# Mutating a nanobody against a YwbE family protein

Target, a YwbE family protein: MDKRSDTRANGTRRDAIRPGCIVDIVLKEDQRSGKVTRGIVQDLLTNSATHPHGIKVRLRDGRVGRVACVIGTEESSGTGH

Starting nanobody (VHH): QVQLVESGGGVVQPGRSLRLSCAASGSISSIHNMGWYRQAPGKQRELVASIVVSDGRTNYADSVKGRFTISRDNSKNTMYLQMNSLKPEDTAVYYCYADVFLYRNGKPVGARQYWGQGTQVTVSS

Computed backbone of the complex, before any changes:
Amino acid sequence: MDKRSDTRANGTRRDAIRPGCIVDIVLKEDQRSGKVTRGIVQDLLTNSATHPHGIKVRLRDGRVGRVACVIGTEESSGTGH
Amino acid sequence: QVQLVESGGGVVQPGRSLRLSCAASGSISSIHNMGWYRQAPGKQRELVASIVVSDGRTNYADSVKGRFTISRDNSKNTMYLQMNSLKPEDTAVYYCYADVFLYRNGKPVGARQYWGQGTQVTVSS
Repeated sequence: MDKRSDTRANGTRRDAIRPGCIVDIVLKEDQRSGKVTRGIVQDLLTNSATHPHGIKVRLRDGRVGRVACVIGTEESSGTGH
Repeated sequence: QVQLVESGGGVVQPGRSLRLSCAASGSISSIHNMGWYRQAPGKQRELVASIVVSDGRTNYADSVKGRFTISRDNSKNTMYLQMNSLKPEDTAVYYCYADVFLYRNGKPVGARQYWGQGTQVTVSS
């Protein structure tokens, strides 16, 4: 069965997002334009399992926004701290 | 692969300064951001500062804002942490880290984090 997910990888479900994954987020200043900023998730700031406008996250560079799209979730072993 | 080597730690009196260095080698062109964490005895590890390679955006923990400055040189091989007005609560092992994007077939699929071995900073009167 081909399980290539597209809409389930959008940013509305908390369980699709982990610290360390690559995401595109929409910053508050970019909400009208819909411009995305790519980064690596540091923290998930939305506690609910879903959010219609995307799970809010903080990137490792300090920027905060709502996840539009999950880009990559692969981790290599040995990156724990 | 990325290798990180910290230097510049030491013992200093309160109010003095230190400059930490983190030399990066290996596949350094794929680094997305770099930064410093610290861990004091009995405390959780905390982010101190980070810098995004592509645009130079910095982020600082509230406890170090105005005292510490993160930078990279133009070669992008070495990152620095200038630590001014040091306080006893800055005593910790400081770890350099780098986040790199992993690619498969030209597409980003994930990120990997690399760490240095740590350098001790001790601030005592």

The site comprised target strand residues, including Ile22, Arg38, Ile40, Arg63 and Ile71, and loops bearing Arg60, Asp61 and Glu74. The nanobody's CDR2 lay beside target residues 60 to 63, while CDR3 reached across the isoleucines to Glu74. Both chains are numbered sequentially.

All structures and effects of mutation were computed, not measured. Each round was compared with the parent sequence, the best design up to that point.

## Round 1: Ala111Val

With Ala111Val in CDR3, the predicted interface was better than that of the parent sequence. Alanine had packed on target Ile40; valine reached Ile22 as well, although a backbone hydrogen bond to target Glu74 disappeared. The branched side chain probably covered this hydrophobic patch more fully. The mutation was kept.

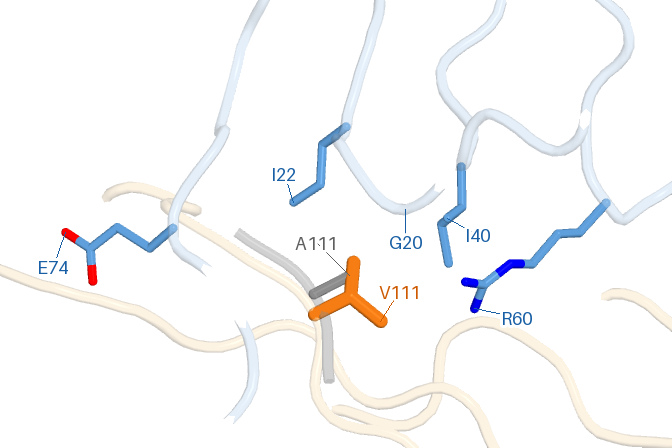
Ala111Val with target Ile22, Ile40 and Glu74, showing the old side chain in gray, the new in orange and target residues in blue. Only one of the repeated predictions is pictured each time, with dashes for its possible hydrogen bonds; a bond that most other predictions lack is treated as absent in the text.

## Round 2: Asn59Ser and Arg112Gln

Asn59Ser and Arg112Gln modified the binder, and its predicted affinity fell. In CDR2, the shorter Ser59 kept contact with target Asp61 but lost Gly62. In CDR3, Gln112 added a hydrogen bond to target Ser76, and further contacts formed elsewhere. These gains left the decline unexplained, and neither mutation was kept.

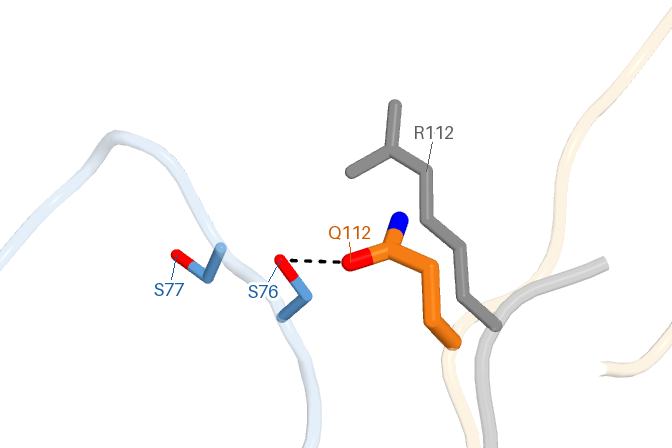
Arg112Gln with target Ser76 and Ser77.

## Round 3: Pro108Val and Gln113Arg

For Pro108Val with Gln113Arg, both in CDR3, computed binding was down. Val108 packed on target Ile71, which proline had only grazed, while Arg113 brought a positive charge near target Arg60. Either repulsion or the loss of proline's rigidity could have been responsible. The pair was discarded.

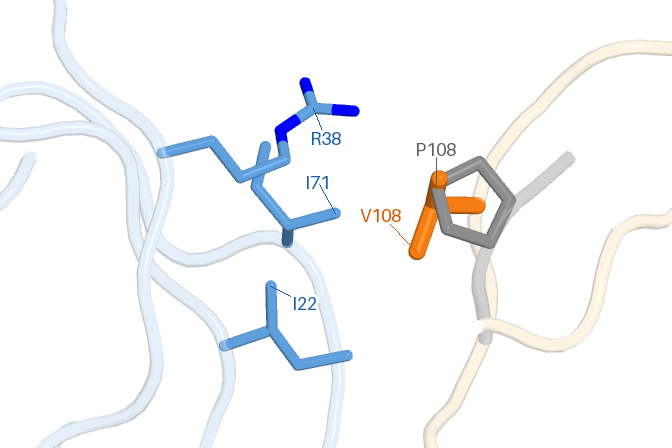
Pro108Val with target Ile22, Arg38 and Ile71.

## Round 4: Val52Thr and Pro108Val

Val52Thr with Pro108Val gave a far worse predicted interface than the parent sequence. In CDR2, Val52 had packed on target Asp61, which the more polar threonine scarcely reached. Val108 now lay against target Ile22, and CDR3 contacts shifted: despite some new ones, target Glu74 lost its salt bridge to binder Arg104 and its backbone hydrogen bond to binder Val109. Both mutations were dropped.

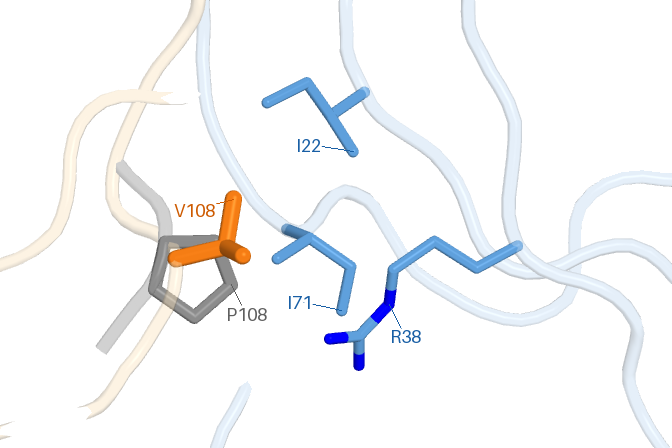
Pro108Val with target Ile22, Arg38 and Ile71.

## Round 5: Ser30Asn and Arg57Tyr

When Ser30Asn and Arg57Tyr were introduced, predicted affinity rose. Position 30 in CDR1 made no steady contact before or after. In CDR2, Arg57 had pressed against the like-charged target Arg63; neutral tyrosine packed on both Arg63 and Asp61, and binder Asn59 gained a hydrogen bond to the Asp61 backbone. Relief of repulsion was a plausible cause, though it was not isolated. Both mutations were carried forward.

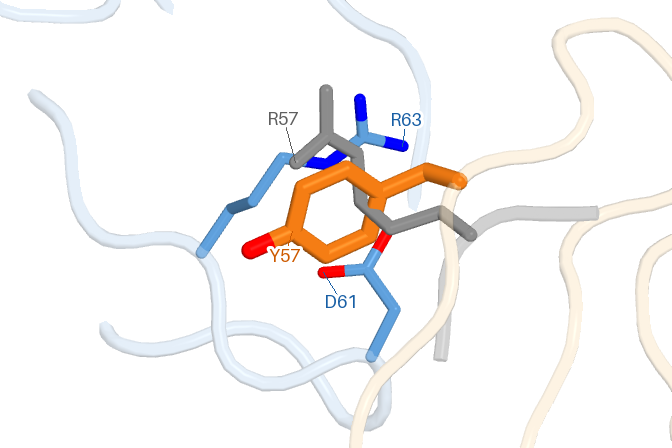
Arg57Tyr with target Asp61 and Arg63.

## Round 6: Pro108Val

For Pro108Val alone, modelled binding was down. Proline packed on target Ile71 in this parent sequence, and valine touched both Ile71 and Ile22, so lost contact was not the explanation. All three variants containing Val108 had fared worse, suggesting that proline's ring helped hold CDR3 in shape. Proline stayed.

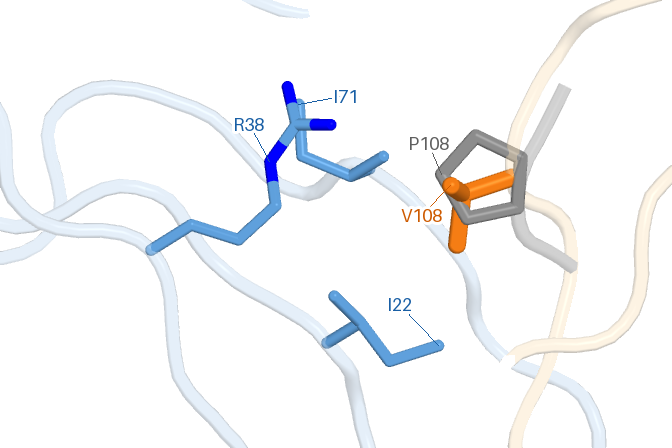
Pro108Val with target Ile22, Arg38 and Ile71.

## Round 7: Asn33Leu and Gln113Arg

Asn33Leu with Gln113Arg improved on the parent sequence's predicted interface. In CDR1, Asn33 had merely brushed target Ile40, whereas leucine packed on target Arg60 and Asp61, whose side-chain carbons offer some nonpolar surface. Arg113 again sat near the like charge of Arg60. The new packing may have outweighed that repulsion, but the two effects were not separated. Both mutations were kept.

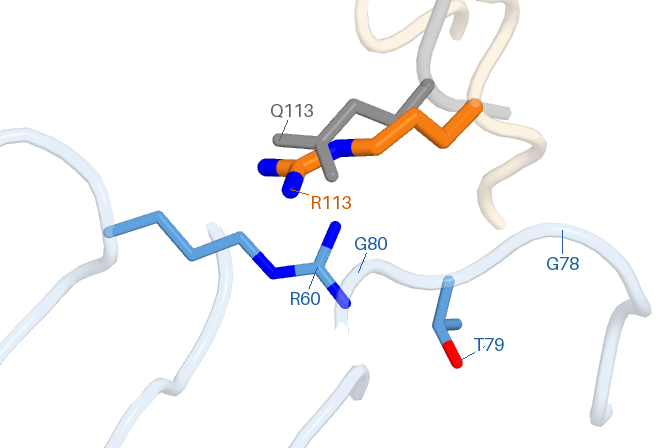
Gln113Arg with target Arg60, Gly78, Thr79 and Gly80.

## Round 8: Arg104Gln

After Arg104Gln in CDR3, predicted affinity held steady. Arginine had formed a salt bridge with target Glu74, which glutamine hardly touched. The bridge apparently contributed little, as is common when water competes for both charges. The parent sequence was retained.

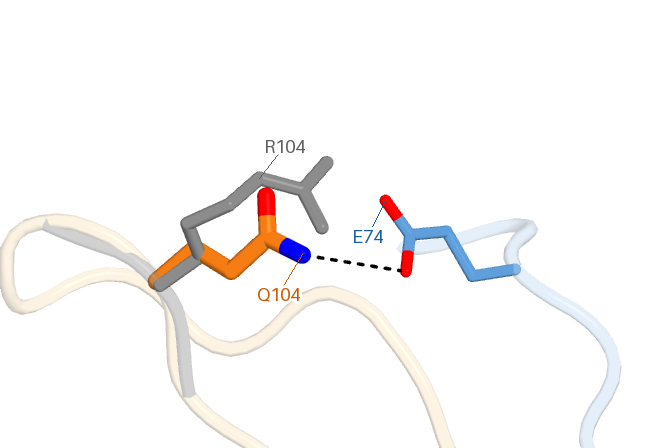
Arg104Gln with target Glu74.

## Round 9: Tyr57Trp

For Tyr57Trp, computed binding was essentially flat. Tryptophan preserved the packing on target Asp61 and Arg63 and added a hydrogen bond to the Asp61 backbone. Either aromatic ring seemed sufficient here, and tyrosine stayed.

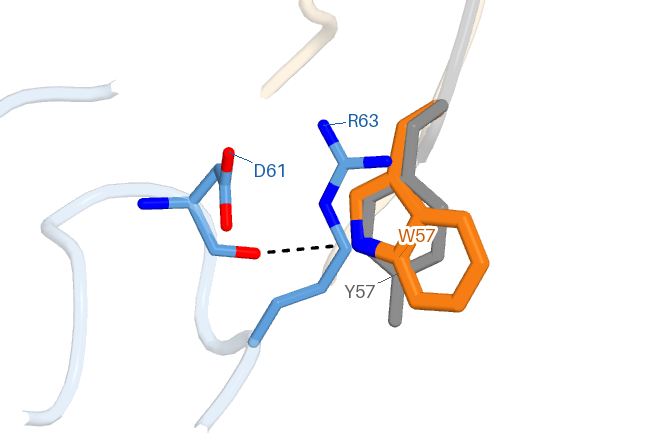
Tyr57Trp with target Asp61 and Arg63.

## Round 10: Tyr57Arg and Gly110Leu

Tyr57Arg with Gly110Leu gave a worse predicted interface than the parent sequence. Arginine lost the packing on target Asp61 and restored the like-charge pairing with target Arg63. In CDR3, Leu110 packed on target Glu74 and Glu75, where glycine had made little contact. The result agreed with round 5 in disfavoring Arg57, although leucine may have contributed. Neither was kept.

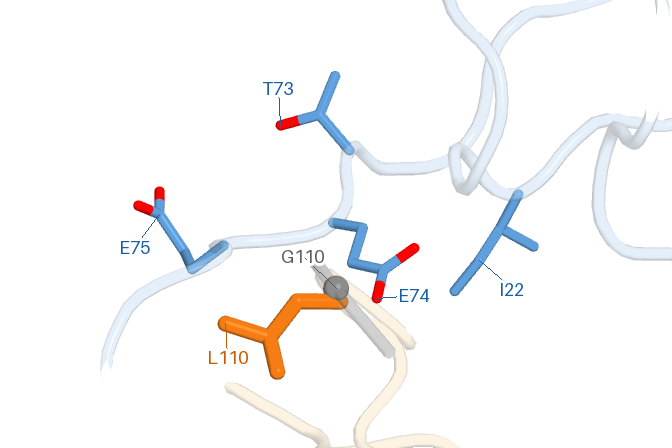
Gly110Leu with target Ile22, Thr73, Glu74 and Glu75.

## Round 11: Asp99Val

With Asp99Val in CDR3, predicted affinity fell sharply. Aspartate had packed on target Ile40 and formed a salt bridge with target Arg60; the variant could not be placed reliably on the target. Valine cannot balance arginine's charge, so this bridge probably mattered far more than the one removed in round 8. Aspartate stayed.

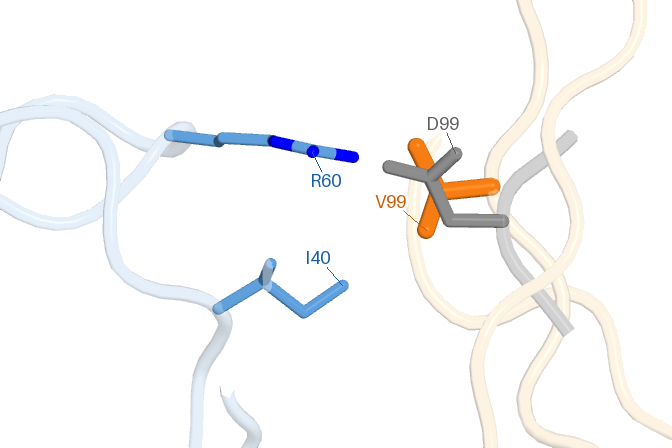
Asp99Val with target Ile40 and Arg60.

## Round 12: Asn59Met

For Asn59Met, modelled binding was about level. Methionine gave up the hydrogen bond to the target Asp61 backbone but packed on both Asp61 and Gly62, perhaps an even exchange. It was not adopted.

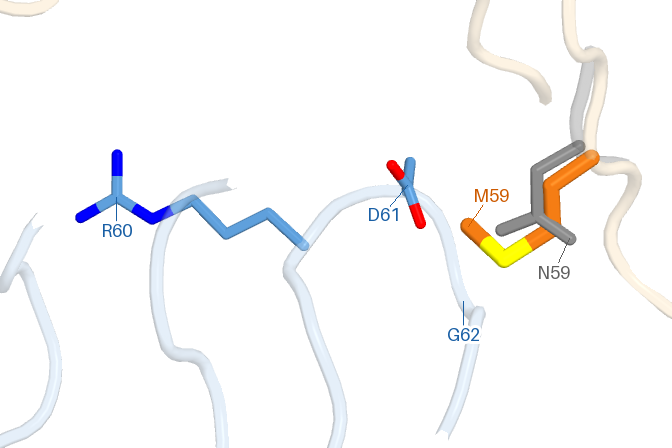
Asn59Met with target Arg60, Asp61 and Gly62.

## Round 13: Val52Tyr and Tyr57Trp

Val52Tyr with Tyr57Trp left the predicted interface far worse than that of the parent sequence. Both original residues had packed on target Asp61, and the variant had no dependable binding pose. Since Trp57 alone was tolerated, Tyr52 was the likely cause, perhaps too bulky in itself or beside tryptophan. The pair was rejected.

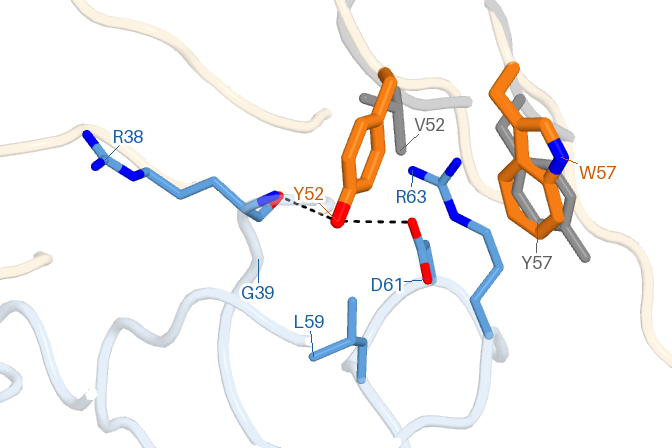
Val52Tyr and Tyr57Trp with target Arg38, Asp61 and Arg63.

## Round 14: Tyr57Asp and Phe101His

When Tyr57Asp and Phe101His were combined, predicted affinity dropped steeply. Tyr57 had covered target Asp61 and Arg63, and Phe101 in CDR3 had spanned target Ile22, Arg38 and Ile40. No credible pose emerged for the variant. Aspartate may have been repelled by Asp61, and polar histidine may have suited the isoleucines poorly. Neither was kept.

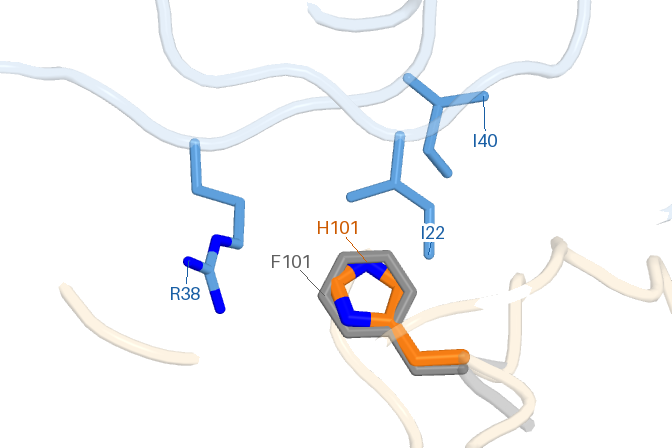
Phe101His with target Ile22, Arg38 and Ile40, the variant laid onto the earlier design's pose.

## Round 15: Gly110Ala

For Gly110Ala, computed binding was about unchanged. The added methyl group packed on target Glu74, which glycine had only skimmed. There was evidently room for a small side chain but little to gain, and glycine stayed.

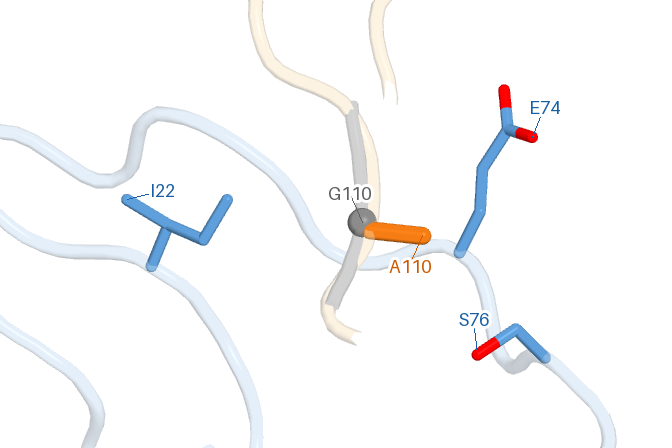
Gly110Ala with target Ile22, Glu74 and Ser76.

## Round 16: Phe101Ile and Arg112Asn

Phe101Ile with Arg112Asn produced a poorer predicted interface than the parent sequence. Ile101 kept target Ile22 but lost Arg38 and Ile40, while Asn112 gave up only faint contacts with target Ser76 and Ser77. Binder Arg104 also lost its salt bridge, and binder Val109 its backbone hydrogen bonds to target Thr73 and Glu74. Removing the broad ring may have unseated CDR3, though Asn112 could have played a part. Both were discarded.

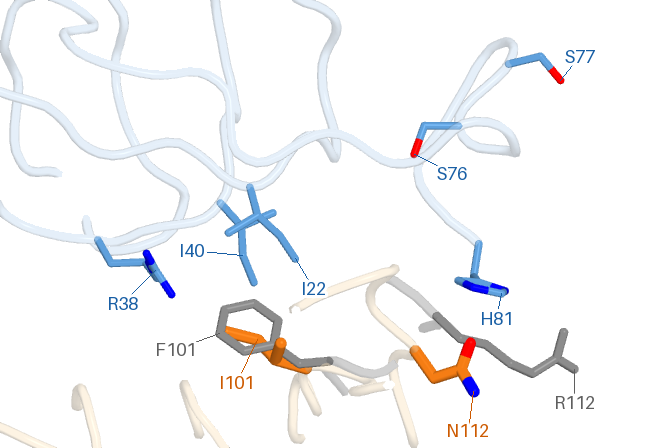
Phe101Ile and Arg112Asn with target Ile22, Arg38, Ile40, Ser76 and Ser77.

## Round 17: Asn59His and Val109Lys

With Asn59His and Val109Lys, predicted affinity stayed about the same. Like methionine, His59 traded the hydrogen bond to target Asp61 for packing on Gly62. Lys109 preserved valine's packing on target Glu74 and its backbone hydrogen bonds to Thr73 and Glu74, which do not require a particular side chain. The parent sequence was retained.

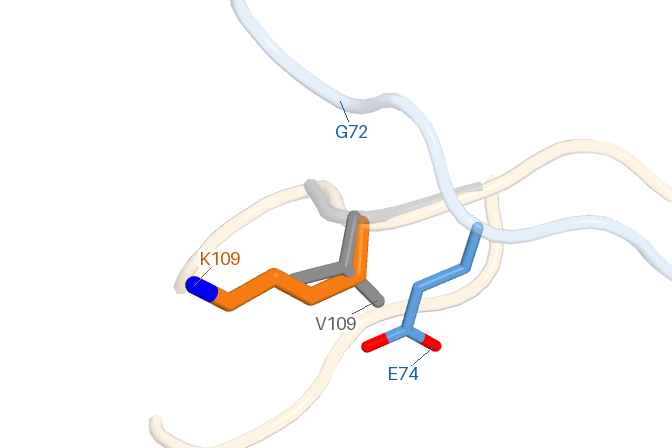
Val109Lys with target Gly72 and Glu74.

## The resulting design

The best design came from round 7 and carried Ser30Asn, Asn33Leu, Arg57Tyr, Ala111Val and Gln113Arg. Its interface was confidently modelled, and its predicted binding was far better than at the start.

Final sequence: QVQLVESGGGVVQPGRSLRLSCAASGSISNIHLMGWYRQAPGKQRELVASIVVSDGYTNYADSVKGRFTISRDNSKNTMYLQMNSLKPEDTAVYYCYADVFLYRNGKPVGVRRYWGQGTQVTVSS

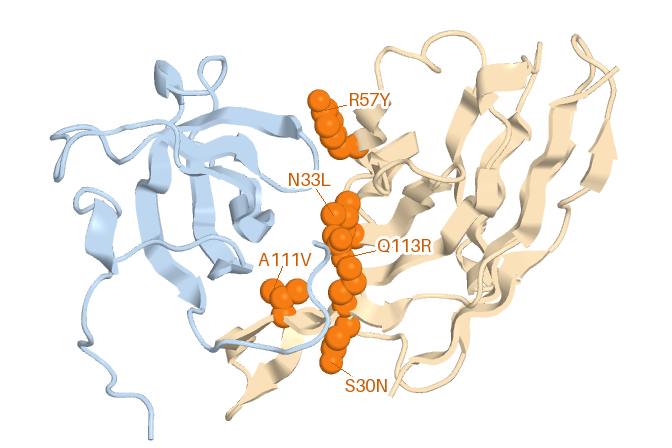
The final complex, with the target in pale blue, the binder in pale orange and side chains differing from the start as orange spheres.

## What the predictions favored

On the target's Ile22 and Ile40 patch, the predictions favored hydrophobic cover: valine at binder position 111 and, on evidence from paired mutations, phenylalanine at 101. Beside target Arg60, they strongly favored the negative charge of binder Asp99.

Around target Asp61 and Arg63, the preferred binder had compact valine at 52, an aromatic ring at 57 and leucine at 33, although Leu33 was never tested alone. Binder Asp55 also formed a salt bridge with Arg63 in the final model.

Along target Ile71 to Glu74, loop shape appeared to matter most, with proline at binder position 108 and backbone hydrogen bonds from 109. Binder positions 59, 104, 109 and 110 accepted some substitutions without predicted gain.

The predictions argued against valine at binder positions 99 and 108 and, less directly, against a charge at 57, threonine or tyrosine at 52, and loss of the phenyl ring at 101.